Designing a minibinder against a Sphingomonas PqqD family protein

The site on this PqqD family protein, from an unclassified Sphingomonas, posed a mixed chemical problem. It offered nonpolar side chains to cover, strand backbone to hydrogen bond with, and charged groups close to both, all to be met by one 91-residue binder. Every structure and every change in binding described here was computed, not measured.

The target sequence was: MTLTRAEGWLVASVSDEILMLNIERGEYVGLNETGAVIWELLETPQTIEQLVASLLTRFEVDAVQATAEVNAFIEQAMQKGMVQQR

The starting binder was: SKQEFFEKFAKYVKKNSYEEGYSDYAYKPRGKNEPIRKLFDLGIRLLLLEDEEIKEEFLEKMEEFSELEDEEEKAEKAQEIVEIFEEKLNQ

A model of the two together, with the target as the first chain:
């Protein structure tokens, strides 16, 4: 399963974080530093395994916990139309 | 452009508009009835308009808002701004 950024969002960086706005729905989502890194990585197609591996190289996090949190983030991001399966 | 307005607006929304996130990587917005939430929702409504004068007026008010640090003062200022612009939009 390969994941990509969906269209229709304005994106603004504030420090190491991101604010995203879905123009059609008027809905916004704030991403903290780790979420912003995930979004950055999705500039190119990624698998969940690739995202987790990248997070483990950038942050001091437990691999099992990071895997669970990436899956939870991606599930929510797909439901909100931020990320799509390729 | 919408992107330029949003970039200026976003700096005011950071963390002050959010509580706990959906996950460790994302933030949850404030409750929809909170004055600060209403203020940021107003910014989104204005972004969708083509009236650049009202957007500039709004950003000036957001700068005044951003100078406050006390949560109660911020909430009061947010409510004041919302009332001013709700009145403008109804005319």
């Amino acid at each position: 399963m390969t994941l990509t950024r969906a269209e229709g969002w304005l994106v603004a960086s504030v420090s190491d974080e991101i604010l995203m706005l879905n123009i059609e729905r008027g809905e916004y989502v704030g991403l903290n530093e780790t979420g912003a890194v995930i979004w950055e990585l999705l500039e190119t197609p990624q698998t969940i395994e690739q995202l987790v591996a990248s997070l483990l190289t950038r942050f001091e996090v437990d691999a099992v916990q990071a895997t669970a949190e990436v899956n939870a983030f991606i599930e929510q991001a797909m439901q909100k139309g931020m990320v799509q399966q390729r | 452009s919408k992107q330029e307005f949003f970039e200026k607006f976003a700096k005011y929304v950071k963390k002050n508009s959010y509580e706990e996130g959906y996950s460790d990587y994302a933030y949850k917005p404030r409750g929809k009835n909170e004055p600060i939430r209403k203020l940021f929702d107003l910014g989104i409504r204005l972004l969708l308009l083509e009236d650049e004068e009202i957007k500039e007026e709004f950003l000036e008010k957001m700068e005044e808002f951003s100078e406050l640090e006390d949560e109660e003062e911020k909430a009061e200022k947010a409510q004041e701004i919302v009332e001013i612009f709700e009145e403008k939009l109804n005319q």

Each step modified the parent, meaning the best design up to that point.

We begin with Y18S, in the binder's first strand. The tyrosine had touched the target's L19, Y28 and G30 and hydrogen bonded to the G30 backbone. With Y18S in place, predicted binding stayed about level, and the parent was kept. Serine made no lasting contact, the pose shifted, and backbone bonds to the target's N32 disappeared. Why this cost so little was unclear.

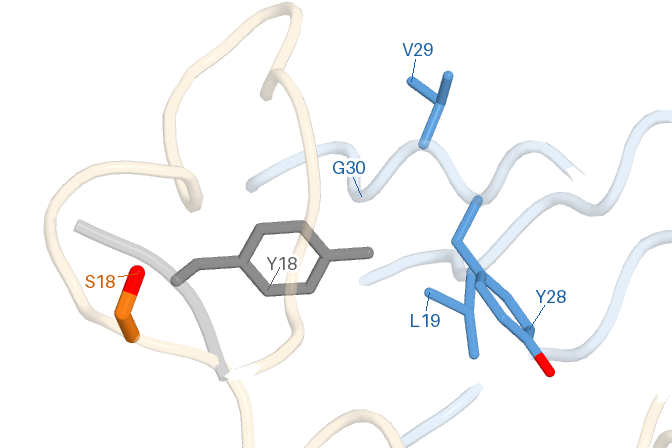
Y18S beside the target's L19, Y28, V29 and G30, with the old side chain gray, the new one orange and target residues blue. Throughout, dashed lines are the polar contacts of just the one model drawn; the description keeps to bonds found in a majority of the models.

Next came Q3L+K15R+F40L, in the binder's helices. Q3 had hydrogen bonded to the target's V11 backbone, K15 had no steady partner, and F40 grazed the target's Y28. Carrying these, the binder was predicted to be little different, and the parent stayed. R15 formed a salt bridge with the target's E17 and L40 settled against Y28, while L3 lost the hydrogen bond. Gains and losses may have cancelled.

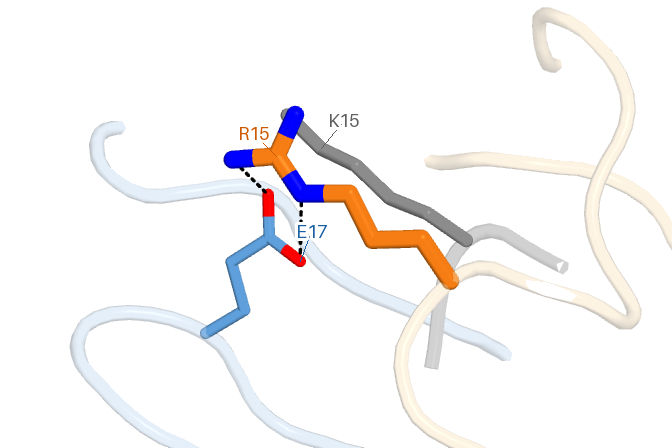
K15R with the target's E17.

K14I changed a first-helix lysine that lay against the target's V14 and E17. It was a computed gain for binding and became the parent. Isoleucine kept both neighbors and also reached the target's I18 and L19, so a branched hydrocarbon probably covered this patch better in that setting.

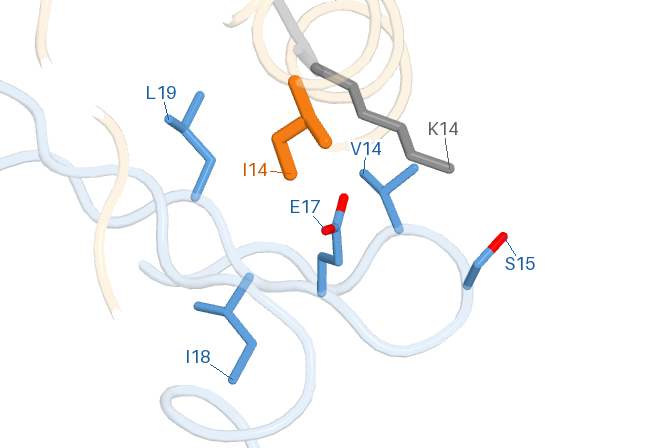
K14I among the target's V14, S15, E17, I18 and L19.

Then came F6L+Y25L+Y27T. F6, in the first helix, had covered the target's L10 to A12 and L19 to L21. Y25, in the loop between the binder's strands, had sat in a pocket including the target's T34, G35, I38, V70 and F73, while Y27 bonded to its E17 and G30. So altered, the binder was predicted to bind much less readily and was set aside. The pose shifted, L6 touched only A12, L25 moved toward the target's Q76 and M82, and T27 met only its V29. Shrinking these rings probably removed important packing, though the blame could not be divided.

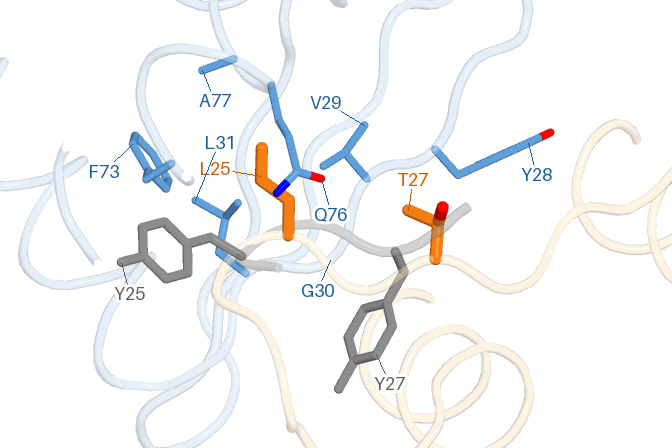
Y25L+Y27T near the target's Y28 to L31, F73, Q76 and A77, with the parent superimposed on the variant's pose.

E7M replaced a first-helix glutamate that just brushed the target's A12. Its predicted effect was strongly unfavorable, and it was dropped. Methionine rested on A12, and the binder's L47 moved from the target's L21 to I23. Such small changes did not explain the loss.

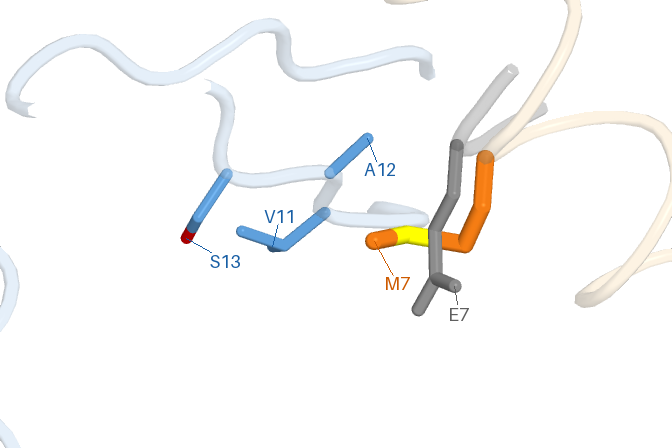
E7M beside the target's V11, A12 and S13.

F6P returned to the phenylalanine spread over the target's L10 to A12 and L19 to L21. By the model's reckoning, this variant was a far weaker binder, so the parent stood. Proline hardly reached A12, and the binder's Q3 lost its bond to the target's V11. Uncovering the patch was the likely cost, perhaps compounded by proline disturbing the helix.

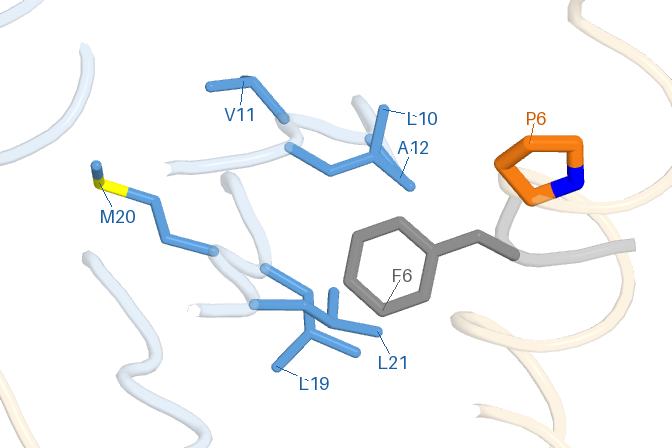
F6P against the target's L10, V11, A12, L19, M20 and L21.

Y25F removed the hydroxyl from the loop tyrosine, which sat among the target's T34, G35, I38, L55, E69, V70 and F73. With this substitution, predicted binding rose sharply, and the variant became the parent. Phenylalanine kept those neighbors and the backbone bond to the target's N32, and the binder's F40 gained a backbone bond to the target's Y28. The hydroxyl had shown no hydrogen bond to the target, so removing it plausibly spared the cost of burying an unpaired polar group.

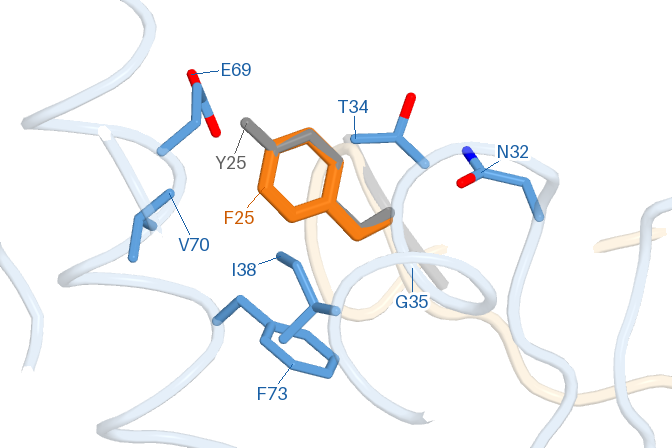
Y25F with the target's N32, T34, G35, I38, E69, V70 and F73.

Y22F made the same chemical change in the first strand, where the tyrosine touched the target's V29 and K80. Carrying it, the binder was expected to be much weaker than the parent, which was retained. The ring added the target's F73 and Q76, while the binder's A26 left F73 and its P29 left V29. The contacts gave no clear reason for so large a drop.

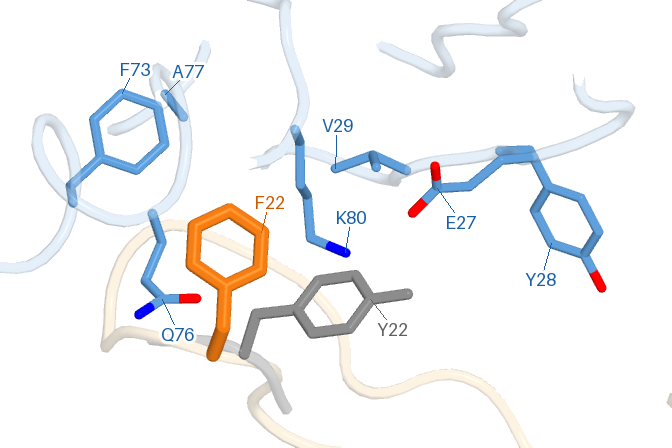
Y22F near the target's E27, Y28, V29, F73, Q76, A77 and K80.

P29L replaced a second-strand proline resting on the target's Y28 and V29. It was a large predicted loss for binding and was not kept. Leucine reached the target's L19 and paired with the Y28 backbone, but gave up the proline's packing, and the binder's Y27 stopped leaning on the target's E17. That exchange may have been a poor one in this parent.

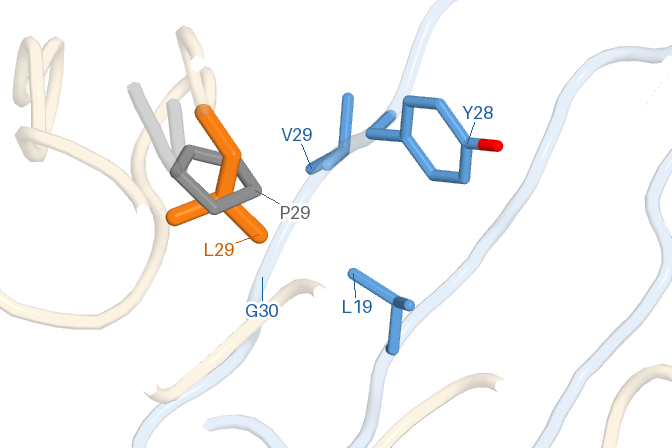
P29L with the target's L19, Y28, V29 and G30.

In Q3D+I14V+F25W, the old residues had respectively bonded to the target's V11, touched its V14 and L19, and filled the pocket at its I38. The modelled binder now bound much less readily and was discarded. D3 lost contact, while valine kept isoleucine's neighbors and added the target's E17. W25 lay outside the pocket, against the target's L31, A72, F73 and Q76. Tryptophan may have been too large, though it was not tried alone.

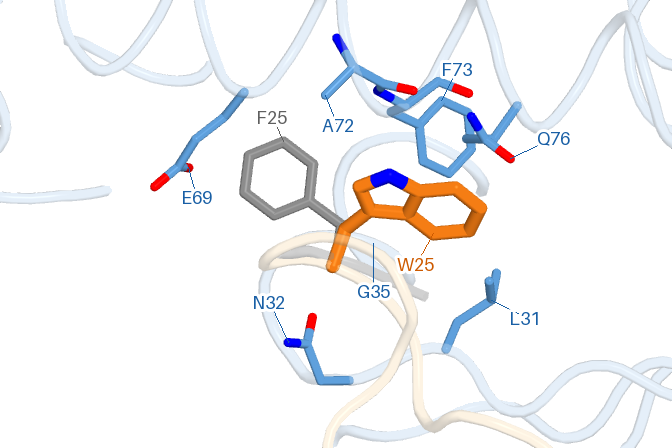
F25W beside the target's L31, N32, G35, E69, A72, F73 and Q76.

D24N changed a first-strand aspartate that bonded through its backbone to the target's N32 and lay near the like-charged E69. The computed effect was essentially null, leaving the parent in place. Asparagine kept the backbone bond and hydrogen bonded to E69, suggesting that the repulsion had cost little.

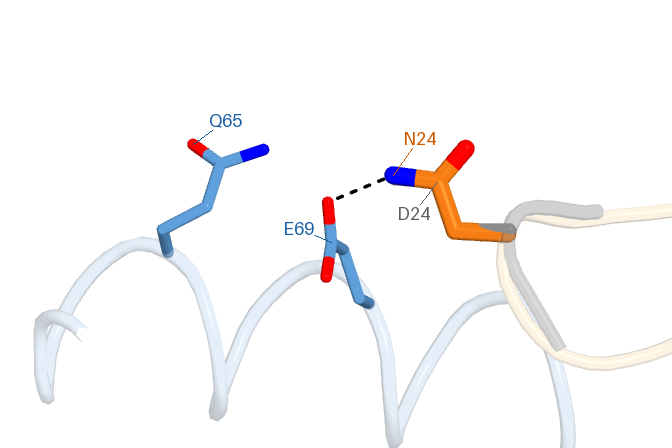
D24N with the target's Q65 and E69.

L48V shortened a second-helix leucine lying on the target's I23. The model rated the variant about as good a binder as the parent, which stayed. Valine scarcely reached I23, so that contact was probably dispensable.

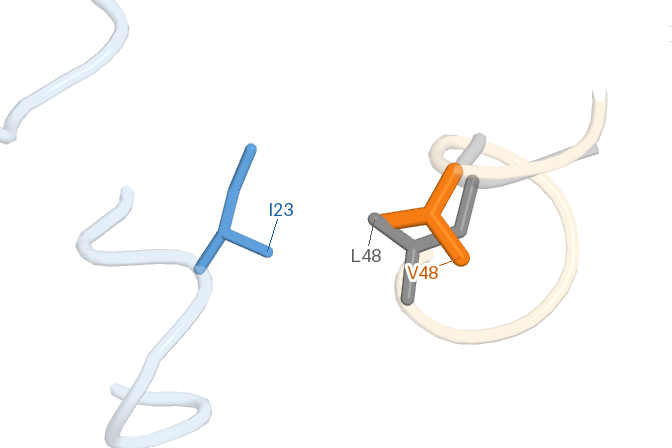
L48V beside the target's I23.

Next was I14K+Y22F+P29L. On the target, I14 had touched V14 and L19, Y22 had touched V29 and K80, and P29 had touched Y28 and V29. With all three in place, predicted binding rose, giving a new parent. K14 kept those neighbors and formed a salt bridge with E17, F22 added Q76, and L29 packed on L19, Y28 and V29 while pairing with the Y28 backbone.

Remember that Y22F and P29L had each fared badly alone, and that isoleucine had earlier beaten lysine. Here the lysine had a salt bridge it originally lacked, and the leucine kept packing it had lost on its own. The substitutions apparently depended on their surroundings, and none could take sole credit.

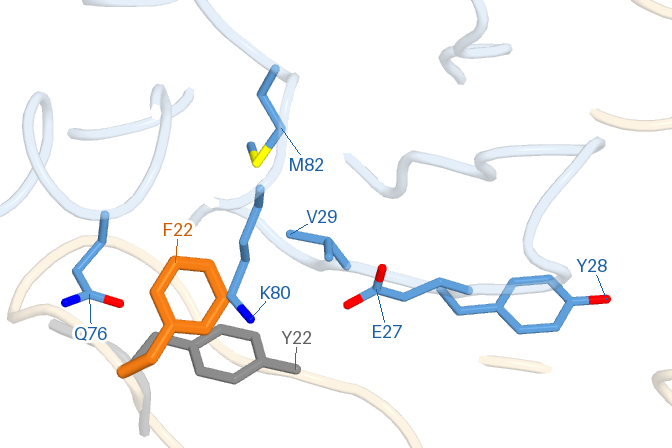
Y22F among the target's E27, Y28, V29, Q76, K80 and M82.

K14R exchanged that lysine, which lay on the target's V14 and L19 and paired with E17. Carrying arginine, the binder was predicted to match the parent, and lysine was kept. The same contacts formed, so either long, positive side chain seemed to serve.

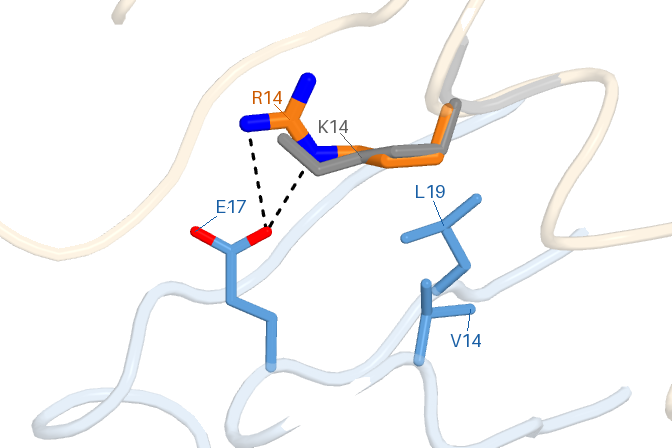
K14R with the target's V14, E17 and L19.

K11I replaced a first-helix lysine that skimmed the target's V14. It was predicted to be binding-neutral and was not adopted. Isoleucine found no steady partner, suggesting a position at the margin of the interface.

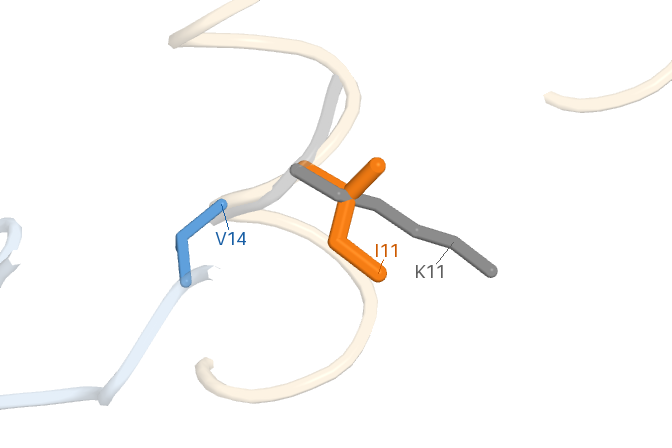
K11I near the target's V14.

In K2R+F40Y+I44R, K2 had grazed the target's L10, F40 had packed on and bonded to its Y28, and I44 had covered its L21, G26 and Y28. The modelled binder bound much as before, and the parent remained. R2 rested on L10, Y40 behaved like phenylalanine, and R44 kept L21 while bonding to the target's I23 backbone. New contacts perhaps offset the lost packing.

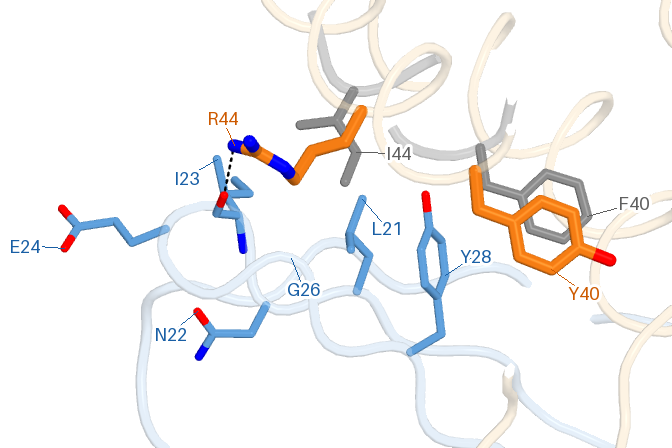
I44R and F40Y with the target's L21 to E24, G26 and Y28.

Then came K14R+F22N+A26M. K14 had paired with the target's E17, F22 had touched its V29, Q76 and K80, and A26, in the second strand, had touched its F73. The predicted effect was strongly unfavorable, and the parent was kept. R14 held the salt bridge, N22 lost contact, and M26 spread across F22's former partners and beyond. Since K14R alone was neutral, the lost ring, the bulkier methionine or both were the likelier cause.

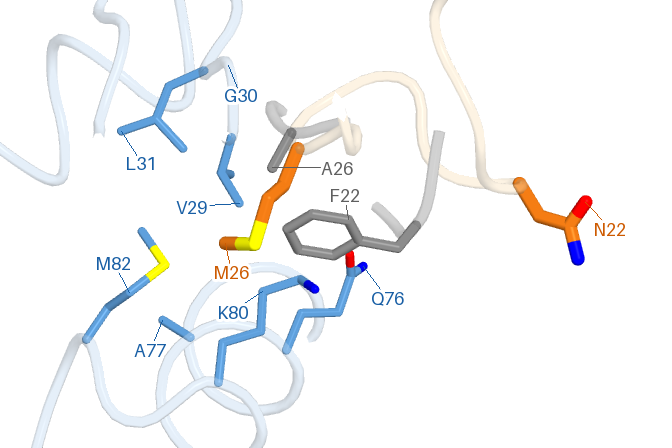
A26M and F22N near the target's V29 to L31, Q76, A77, K80 and M82.

Q3E+F25S+I44Y changed the glutamine bonded to the target's V11, the ring in the pocket at its I38, and the isoleucine on its L21, G26 and Y28. By the model's reckoning, this was a far weaker binder, and it was dropped. The pose changed, E3 and S25 had no lasting contacts, and Y44 kept L21 and Y28. Emptying the pocket was a plausible cause, though not an isolated one.

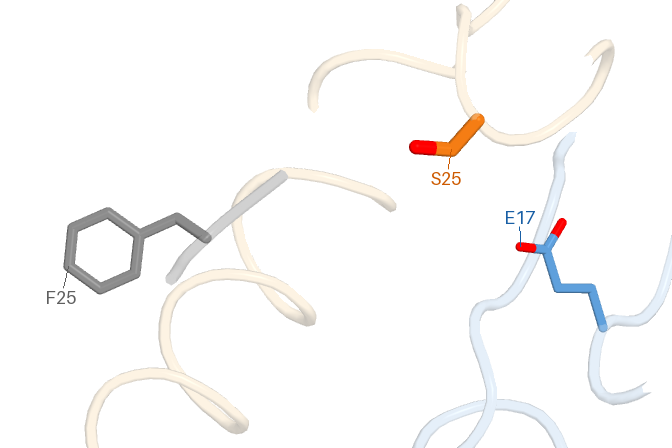
F25S with the target's E17, the parent superimposed on the variant's pose.

The best design overall came from I14K+Y22F+P29L. With K14 restored, it differed from the start by Y22F+Y25F+P29L, and it was predicted to bind far better, with a confidently modelled interface.

Its sequence was: SKQEFFEKFAKYVKKNSYEEGFSDFAYKLRGKNEPIRKLFDLGIRLLLLEDEEIKEEFLEKMEEFSELEDEEEKAEKAQEIVEIFEEKLNQ

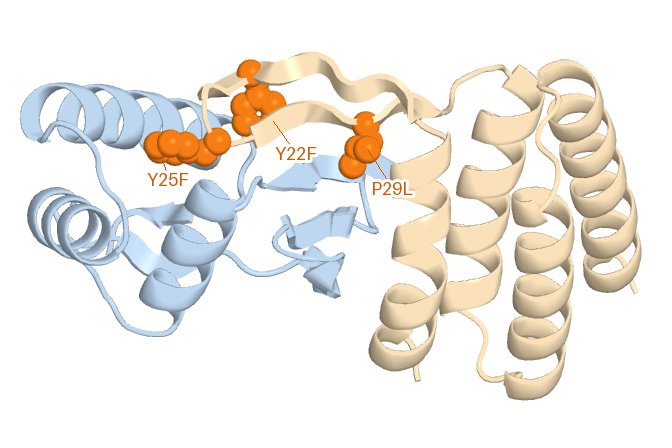
The final complex, with the target pale blue, the binder pale orange and side chains differing from the start as orange spheres.

So what did this target want? The predictions favored phenylalanine at binder position 25, in the pocket lined by the target's T34, G35, I38, V70 and F73, and a broad nonpolar ring at position 6, over the target's L10 to A12 and L19 to L21. The best model also had backbone bonds from binder positions 25, 27 and 29 to the target's N32, G30 and Y28. Position 14 needed a side chain able to lie on the target's V14 and L19, with lysine or arginine also pairing with E17 in the final setting. F22 and L29 were favored only together and alongside that positive charge. Binder positions 11, 18, 24 and 48 tolerated the substitutions tried.

The predictions argued against proline at binder position 6, methionine at 7, and a hydroxyl on the ring at 25. Less certainly, since these came in groups, they argued against a smaller or larger side chain at 25, shrinking Y27, and pairing a small polar residue at 22 with a bulky one at 26.